# Nanobody design against a bacterial HTH marR-type domain-containing protein

Target sequence: MVRKFSSEFEKPADSPGFLLWQVSNLWQRKQRDTLKTLDVTHTQFVLLTTLLWLEQLNEPITQVQLAHHTKVDVMMTSQVLRTLEKKELVHRSSHPADTRANQIHTTMKGKEIVAKALPMVEQVDREFFSRGIGDCEQFVQLFQQLLNESR

Starting nanobody, numbered sequentially: EVQLLESGGGLVQPGGSLRLSCAASGRTSSLSAVGWFRQAPGKGREFVATINLIVGVIYYGDSVKGRFTISRDNSKNTAYLQMNSLRAEDTAVYYCAASNGFGYSSFYRSSYDYWGQGTQVTVSS

Predicted structure:
Amino acid sequence: MVRKFSSEFEKPADSPGFLLWQVSNLWQRKQRDTLKTLDVTHTQFVLLTTLLWLEQLNEPITQVQLAHHTKVDVMMTSQVLRTLEKKELVHRSSHPADTRANQIHTTMKGKEIVAKALPMVEQVDREFFSRGIGDCEQFVQLFQQLLNESR
Amino acid sequence: EVQLLESGGGLVQPGGSLRLSCAASGRTSSLSAVGWFRQAPGKGREFVATINLIVGVIYYGDSVKGRFTISRDNSKNTAYLQMNSLRAEDTAVYYCAASNGFGYSSFYRSSYDYWGQGTQVTVSS
């Protein structure tokens, strides 16, 4: 069957970039659906969880560092953090080395939300990536390689 | 660097119980997860159980859910795996694993940075 656009075009479904885009959108929708009962978006969850993880390092955490670790745009990170602060899930305070800068901390309420959300998010991941793939470990290894440009 | 040492393996009858221990030493303050995998003869390493150290959430593999319990003694940097109602298919080398990386999917072996030497569990009549 000849495609509407001539035979010189590759099928969109064969493009790795388009497939990544499609898979990401589908995955994001499922994550959003599972989190709706907790009144947090998937991006809010990612920022909260990453902040909790970074807090183990016992260093002041800024929004630039948070944006770097999550690969989320700096402007989006700022907007989401403002929302998280209004929800009392994070708190900002003066940076100990630079009083013009702010550091960010999770609140107890924020930690409690992550504790409830994490198993829900992980269940979606388990279900989503187990179908039709076979060995999910190869998939994880591939994504780790794409994120790590040093090898 | 983190070092993991498993103990508690052995020979047990079907329906019996064993408790495995995993003592962590070294730079353990940055660990985000600790868990157990197992490898039966001729097979790859299979996820058994893990505990997220940041918020305390626990995950189990489908084949062990309801029979195994993972726990941790924070004061001793030691994780435990209580294995009840053991079956012949539980026979494997059990490996403790730990991660200092971020990730929601702590049940994938590729997410773990540190591994113990393994302890043999044999369930045989």
């Amino acid at each position: 069957m000849v495609r509407k656009f001539s035979s010189e075009f590759e099928k969109p479904a064969d493009s790795p970039g388009f497939l990544l885009w499609q898979v990401s959108n589908l995955w994001q929708r499922k994550q959003r659906d599972t989190l709706k009962t907790l009144d947090v978006t998937h991006t809010q969850f990612v920022l909260l969880t990453t902040l909790l993880w970074l807090e183990q390092l016992n260093e002041p955490i800024t929004q630039v560092q948070l944006a770097h670790h999550t690969k989320v745009d700096v402007m989006m990170t700022s907007q989401v953090l403002r929302t998280l602060e209004k929800k009392e899930l994070v708190h900002r305070s003066s940076h100990p080395a630079d009083t013009r800068a702010n550091q960010i901390h999770t609140t107890m309420k924020g930690k409690e939300i992550v504790a409830k959300a994490l198993p829900m998010v992980e269940q979606v991941d388990r279900e989503f990536f187990s179908r039709g793939i076979g060995d999910c470990e190869q998939f994880v290894q591939l994504f780790q390689q794409l994120l790590n440009e040093s090898r | 660097e983190v070092q993991l040492l498993e103990s508690g393996g052995g020979l047990v009858q079907p329906g019996g119980s064993l408790r495995l221990s995993c003592a962590a030493s070294g730079r353990t303050s940055s660990l985000s997860a600790v868990g157990w995998f197992r490898q039966a003869p001729g097979k790859g390493r299979e996820f058994v159980a893990t505990i997220n150290l940041i918020v305390g959430v626990i995950y189990y593999g489908d084949s062990v859910k309801g029979r195994f319990t993972i726990s941790r003694d924070n004061s001793k940097n030691t994780a435990y795996l209580q294995m009840n109602s053991l079956r012949a298919e539980d026979t494997a080398v059990y490996y403790c694993a730990a991660s200092n990386g971020f990730g929601y999917s702590s049940f994938y072996r590729s997410s773990y940075d540190y591994w113990g030497q393994g302890t043999q569990v044999t369930v045989s009549s």

All structures and binding outcomes here are model predictions, not measurements.

## Round 1: S32V+V55F+Y59R+N100I

This variant is far less likely to bind than the start, by the model, and cannot be placed reliably. In the start, binder V55 rests against target V114 and A115, and binder Y59 against target E122, while S32 and N100 only graze the target. Phenylalanine may be too bulky at 55, but any of the changes could be responsible.

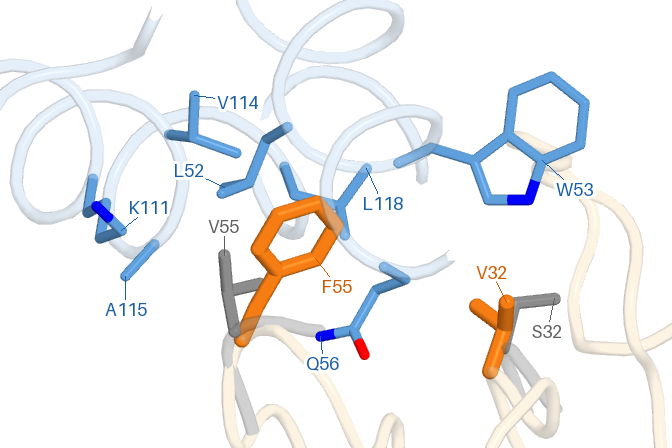
V55F and S32V near target W53, Q56, V114 and A115, with old side chains gray, new ones orange and target residues blue. Here and below, any dashes link polar atoms that lie close in one sampled model; only those that persist from model to model count as bonds in the text.

## Round 2: G101M+F102L+S105G+R109T

The calculation disfavors this set against the start. Binder L102 keeps the phenylalanine's contact with target W53 but loses T49 and T50, and M101 adds little. Glycine at 105 gives up hydrogen bonds to target E122 and D125, while threonine at 109 trades a salt bridge with target E137 for a hydrogen bond. These polar losses plausibly contribute.

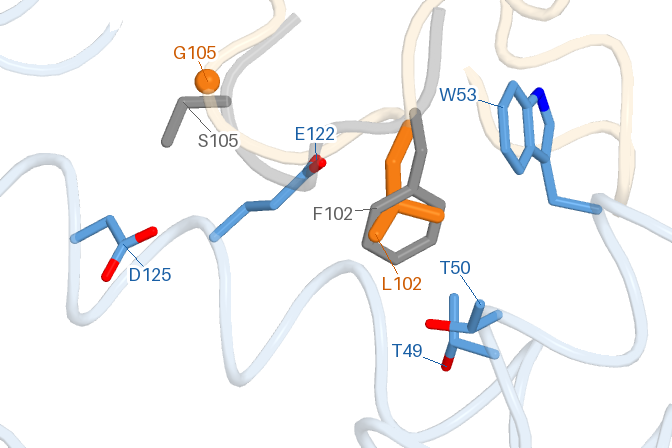
F102L and S105G beside target T49, T50, W53, E122 and D125.

## Round 3: F102P+S105N

Together these changes are predicted to improve binding, and both are carried forward. Binder P102 still lies against target T50 and W53, though no longer T49, and proline may help by stiffening CDR3. Binder N105 keeps the backbone hydrogen bond to target E122 and both bonds to and rests against D125. Elsewhere, binder S30 and Y59 gain hydrogen bonds to target W53 and E122, respectively.

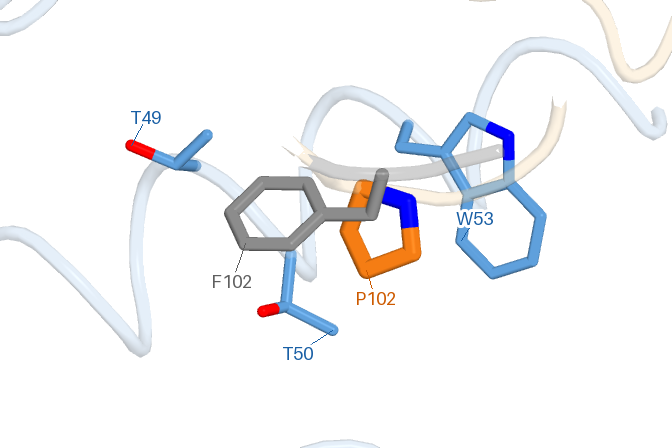
F102P next to target T49, T50 and W53.

## Round 4: V55D+N105S+S110F

Compared with the round 3 design, this one is expected to be a much weaker binder, with no dependable pose. Aspartate at binder 55 would put a charge against nonpolar target V114 and A115. Phenylalanine at 110 removes a hydroxyl where serine hydrogen-bonds to target E137. Either seems a likelier culprit than S105, which the start accommodates.

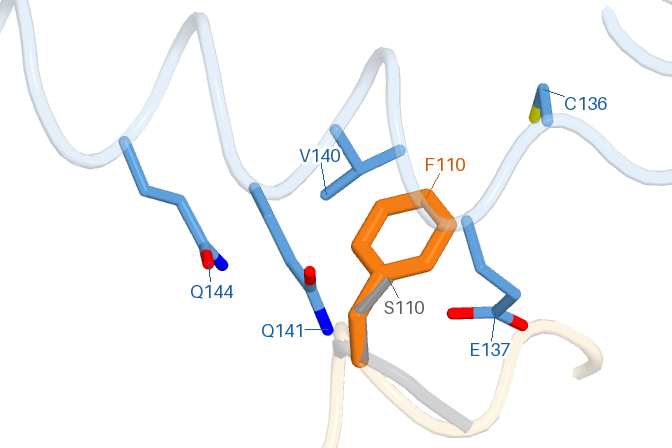
S110F near target E137, V140 and Q144, with the variant laid onto the earlier design's pose.

## Round 5: S29Y+G101Y+N105Q

This combination underperforms the best design so far in silico. The new tyrosines only brush target Q56 and W53, so their bulk buys little. Binder Q105 retains the backbone bond to target E122 but loses D125, perhaps because the longer amide fits poorly. A new salt bridge between binder D62 and target R126 is not enough to compensate.

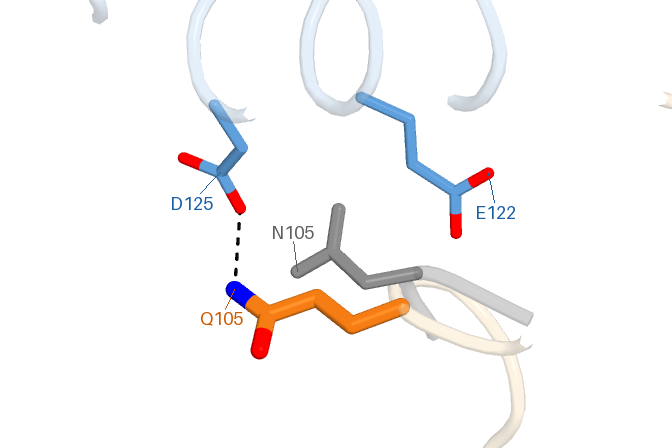
N105Q alongside target E122 and D125.

## Round 6: G101W+P102Y

The aromatic pair is predicted to impair binding. Binder W101 finds no lasting partner, and Y102 touches target T49 and W53 where proline touched T50 and W53. Since little contact is lost, the cost may come from giving up the loop shape that glycine and proline allow.

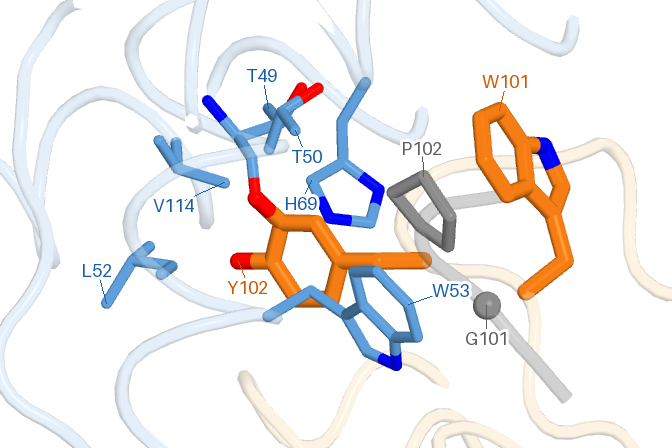
P102Y and G101W near target T49, T50 and W53.

## Round 7: V34M+Y59V+Y104F+F107Y

By the model, this variant is more likely to bind, and it replaces round 3 as the best design so far. The contacts do not readily explain why. Binder V59 loses tyrosine's hydrogen bond to target E122, F104 withdraws from target F45, L118 and V121, Y107 keeps R126 but loses E122, and M34 has no steady partner. The gains lie elsewhere: binder D62 forms a salt bridge with target R126, I54 meets Q56, and P102 reaches T49.

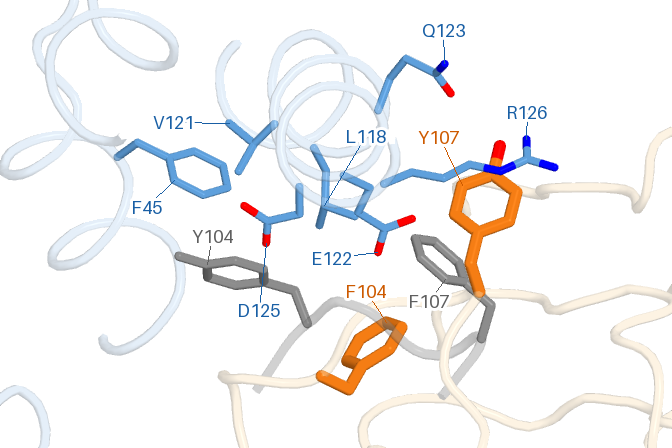
Y104F and F107Y among target F45, L118, V121, E122 and R126.

## Round 8: N52T+V55F

The calculation strongly disfavors this pair relative to round 7 and settles on no trustworthy complex. Before the changes, binder N52 lies against target L118, and V55 against target K111, V114 and A115. V55F has now appeared twice with this result, which suggests a cramped site, although it is never tested alone.

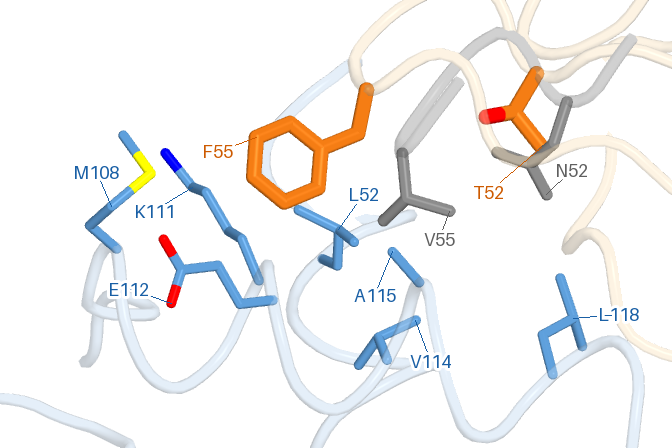
V55F and N52T by target K111, V114, A115 and L118.

## Round 9: S30L+G101S+S106R+D113Y

A weaker binder is expected here. Binder L30 adds nonpolar contact with target W53 and L57, and R106 swaps serine's hydrogen bonds to target E122 for a salt bridge, while S101 and Y113 offer little. However, the contacts that binder D62, I54 and P102 gained in round 7 disappear, which may outweigh the additions.

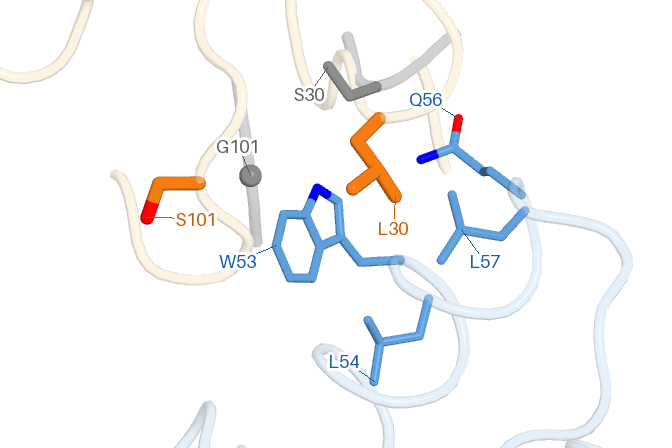
S30L and G101S near target W53, Q56 and L57.

## Round 10: G101I+N105D

In silico, these changes underperform the round 7 design. Binder I101 does reach target W53 and L57, but the backbone bonds from binder S30 and L31 to target W53 and Q56 are lost. Binder D105 gives up asparagine's hydrogen bonds and sets a negative charge beside target D125, so repulsion is a reasonable suspect.

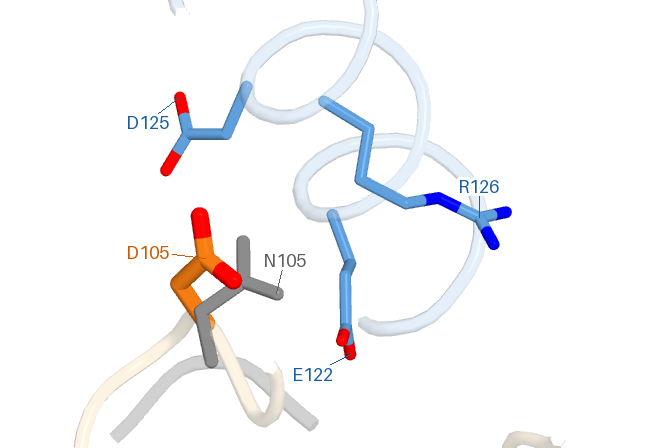
N105D facing target E122, D125 and R126.

## Round 11: S30M+P102L+G103D+F104Y

This set is predicted to impair binding severely. Binder M30 spreads over target W53, Q56 and L57, but backbone bonds from positions 30 and 31 vanish. Binder L102 touches the same residues as proline, D103 has no steady contact, and Y104 stays peripheral. The contacts hardly account for so large a drop; replacing both proline and glycine may disturb CDR3's shape.

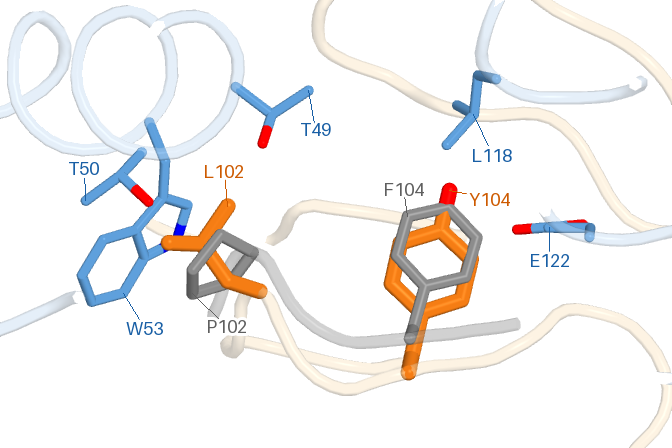
P102L and F104Y with target T49, T50, W53, L118 and E122.

## Round 12: L31A+L53D+V55I+Y108G

The model rates this variant much less likely to bind and leaves its position uncertain. Glycine removes the ring of binder Y108, which lay against target R126 and C136 and hydrogen-bonded to the D125 backbone. Isoleucine enlarges binder 55, and the changes at binder 31 and 53 both fall near target Q56. Their effects cannot be separated.

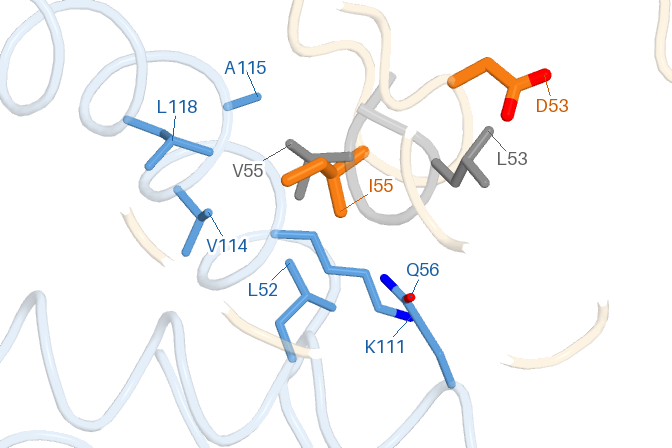
V55I and L53D near target Q56, K111, V114 and A115.

## Round 13: V57I+S106T+R109D+S110N

These changes are heavily disfavored by the calculation, again without a reliable pose. Binder R109 had salt bridges to target D135 and E137, so aspartate there probably turns attraction into repulsion. The other changes enlarge binder residues already in contact: V57 with target A115 and P119, S106 with E122, and S110 with V140.

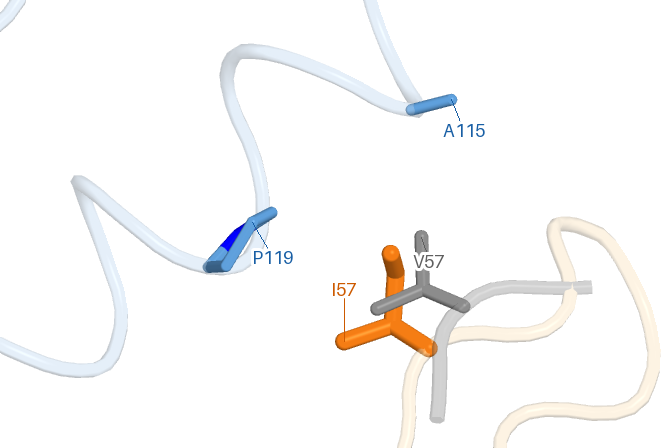
V57I beside target A115 and P119.

## Round 14: S30R+A33L+N105S

This variant outperforms round 7 in silico and becomes the best design so far. Binder R30 makes a backbone hydrogen bond to target Q56 and leans on L57, while L33 has no steady contact and S105 gives up asparagine's hydrogen bonds. Meanwhile, binder N100 and G101 gain backbone bonds to target W53, and F104 meets target F45. The benefit may come from this reseating of CDR3, even though P102 loses target T49 and T50.

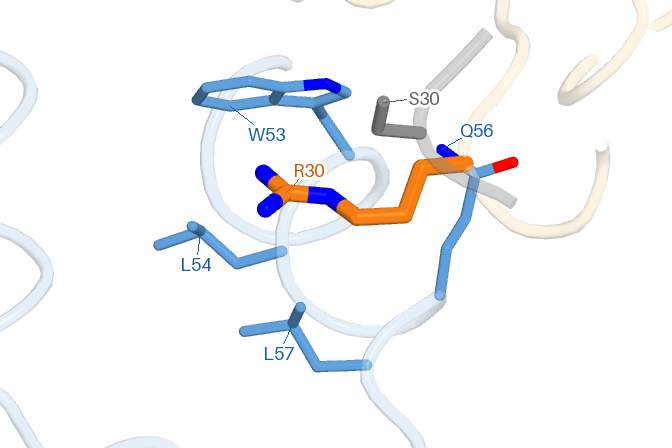
S30R near target W53, Q56 and L57.

## Round 15: L31T+P102M

Against round 14, the pair is expected to give a weaker binder. Binder T31 skims target Q56, just as leucine did, and M102 adds target T50 to the W53 contact. Contacts alone do not explain the decline, which fits the idea that proline matters for loop shape.

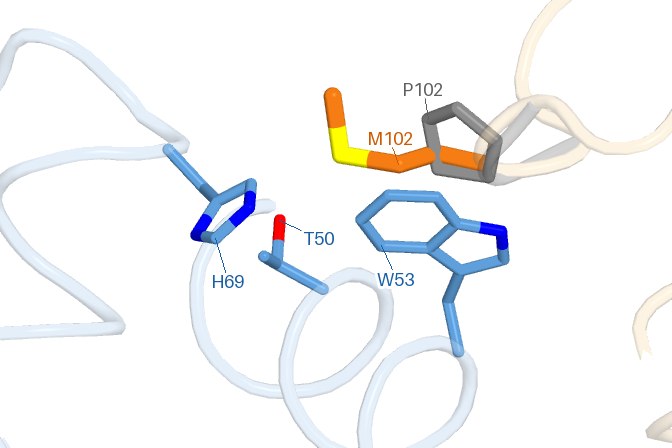
P102M next to target T50, W53 and H69.

## Round 16: R30S+P102F+R109P

Binding becomes far less likely, by the model. Binder S30 loses arginine's hold on target Q56 and L57. Proline at 109, which has no backbone NH to donate, loses the hydrogen bond to target E137. Binder F102 regains target T49 and T50, but that wider contact does not rescue the set.

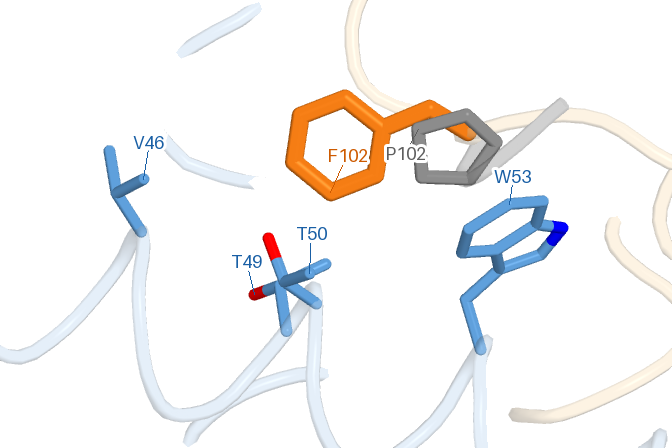
F102P reversed as P102F, beside target T49, T50 and W53.

## Round 17: V55L+F104L+S110V

The calculation disfavors these changes relative to round 14. Each sheds something: binder L55 loses target K111, L104 loses target V46, and V110 keeps target V140 but loses serine's hydrogen bonds to E137. Conservative nonpolar swaps apparently fit less well here, and valine cannot stand in for a hydroxyl.

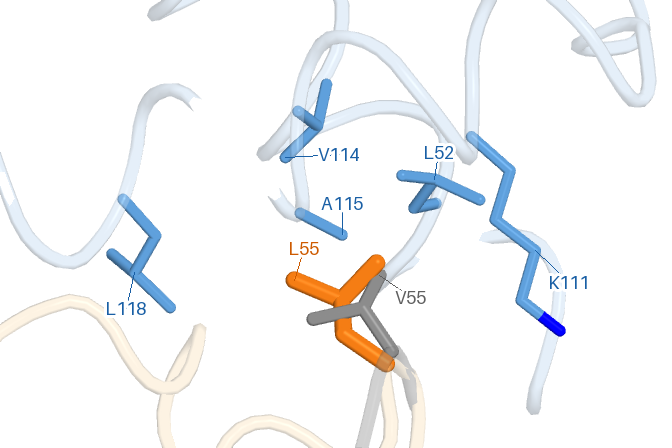
V55L near target K111, V114, A115 and L118.

## The final design

The round 14 design is the best overall. It has a confidently modelled interface and is predicted to bind far better than the start. It carries S30R+A33L+V34M+Y59V+F102P+Y104F+F107Y, with position 105 back at serine.

Final sequence: EVQLLESGGGLVQPGGSLRLSCAASGRTSRLSLMGWFRQAPGKGREFVATINLIVGVIVYGDSVKGRFTISRDNSKNTAYLQMNSLRAEDTAVYYCAASNGPGFSSYYRSSYDYWGQGTQVTVSS

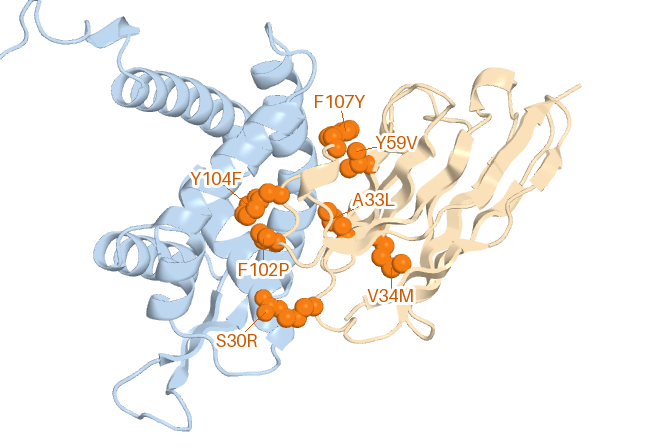
The whole final complex, with the target pale blue, the binder pale orange and side chains that differ from the start as orange spheres.

## What this target wants

Every round combines changes, so these preferences are inferred from patterns. Around target W53, Q56 and L57, the predictions favor backbone hydrogen bonds from binder R30, N100 and G101, with compact P102 against the tryptophan. Every variant that replaces G101 or P102 fares worse, even when it adds contact.

On the largely nonpolar surfaces, they favor binder I54 against target L52 and W53, small V55 and V57 along the helix from target K111 to P119, and aromatic F104 against target F45, V46 and T49.

The acidic side calls for hydrogen bond donors: binder S106 at target E122, and R109 and S110 at target E137. Nearby, the rings of binder Y107 and Y108 cover target R126 and C136, and a small polar residue suits binder 105.

The predictions argue against larger or charged side chains at binder 55, acidic ones at 105 or 109, nonpolar ones at 110, and trading the glycine and proline at 101 and 102 for more bulk.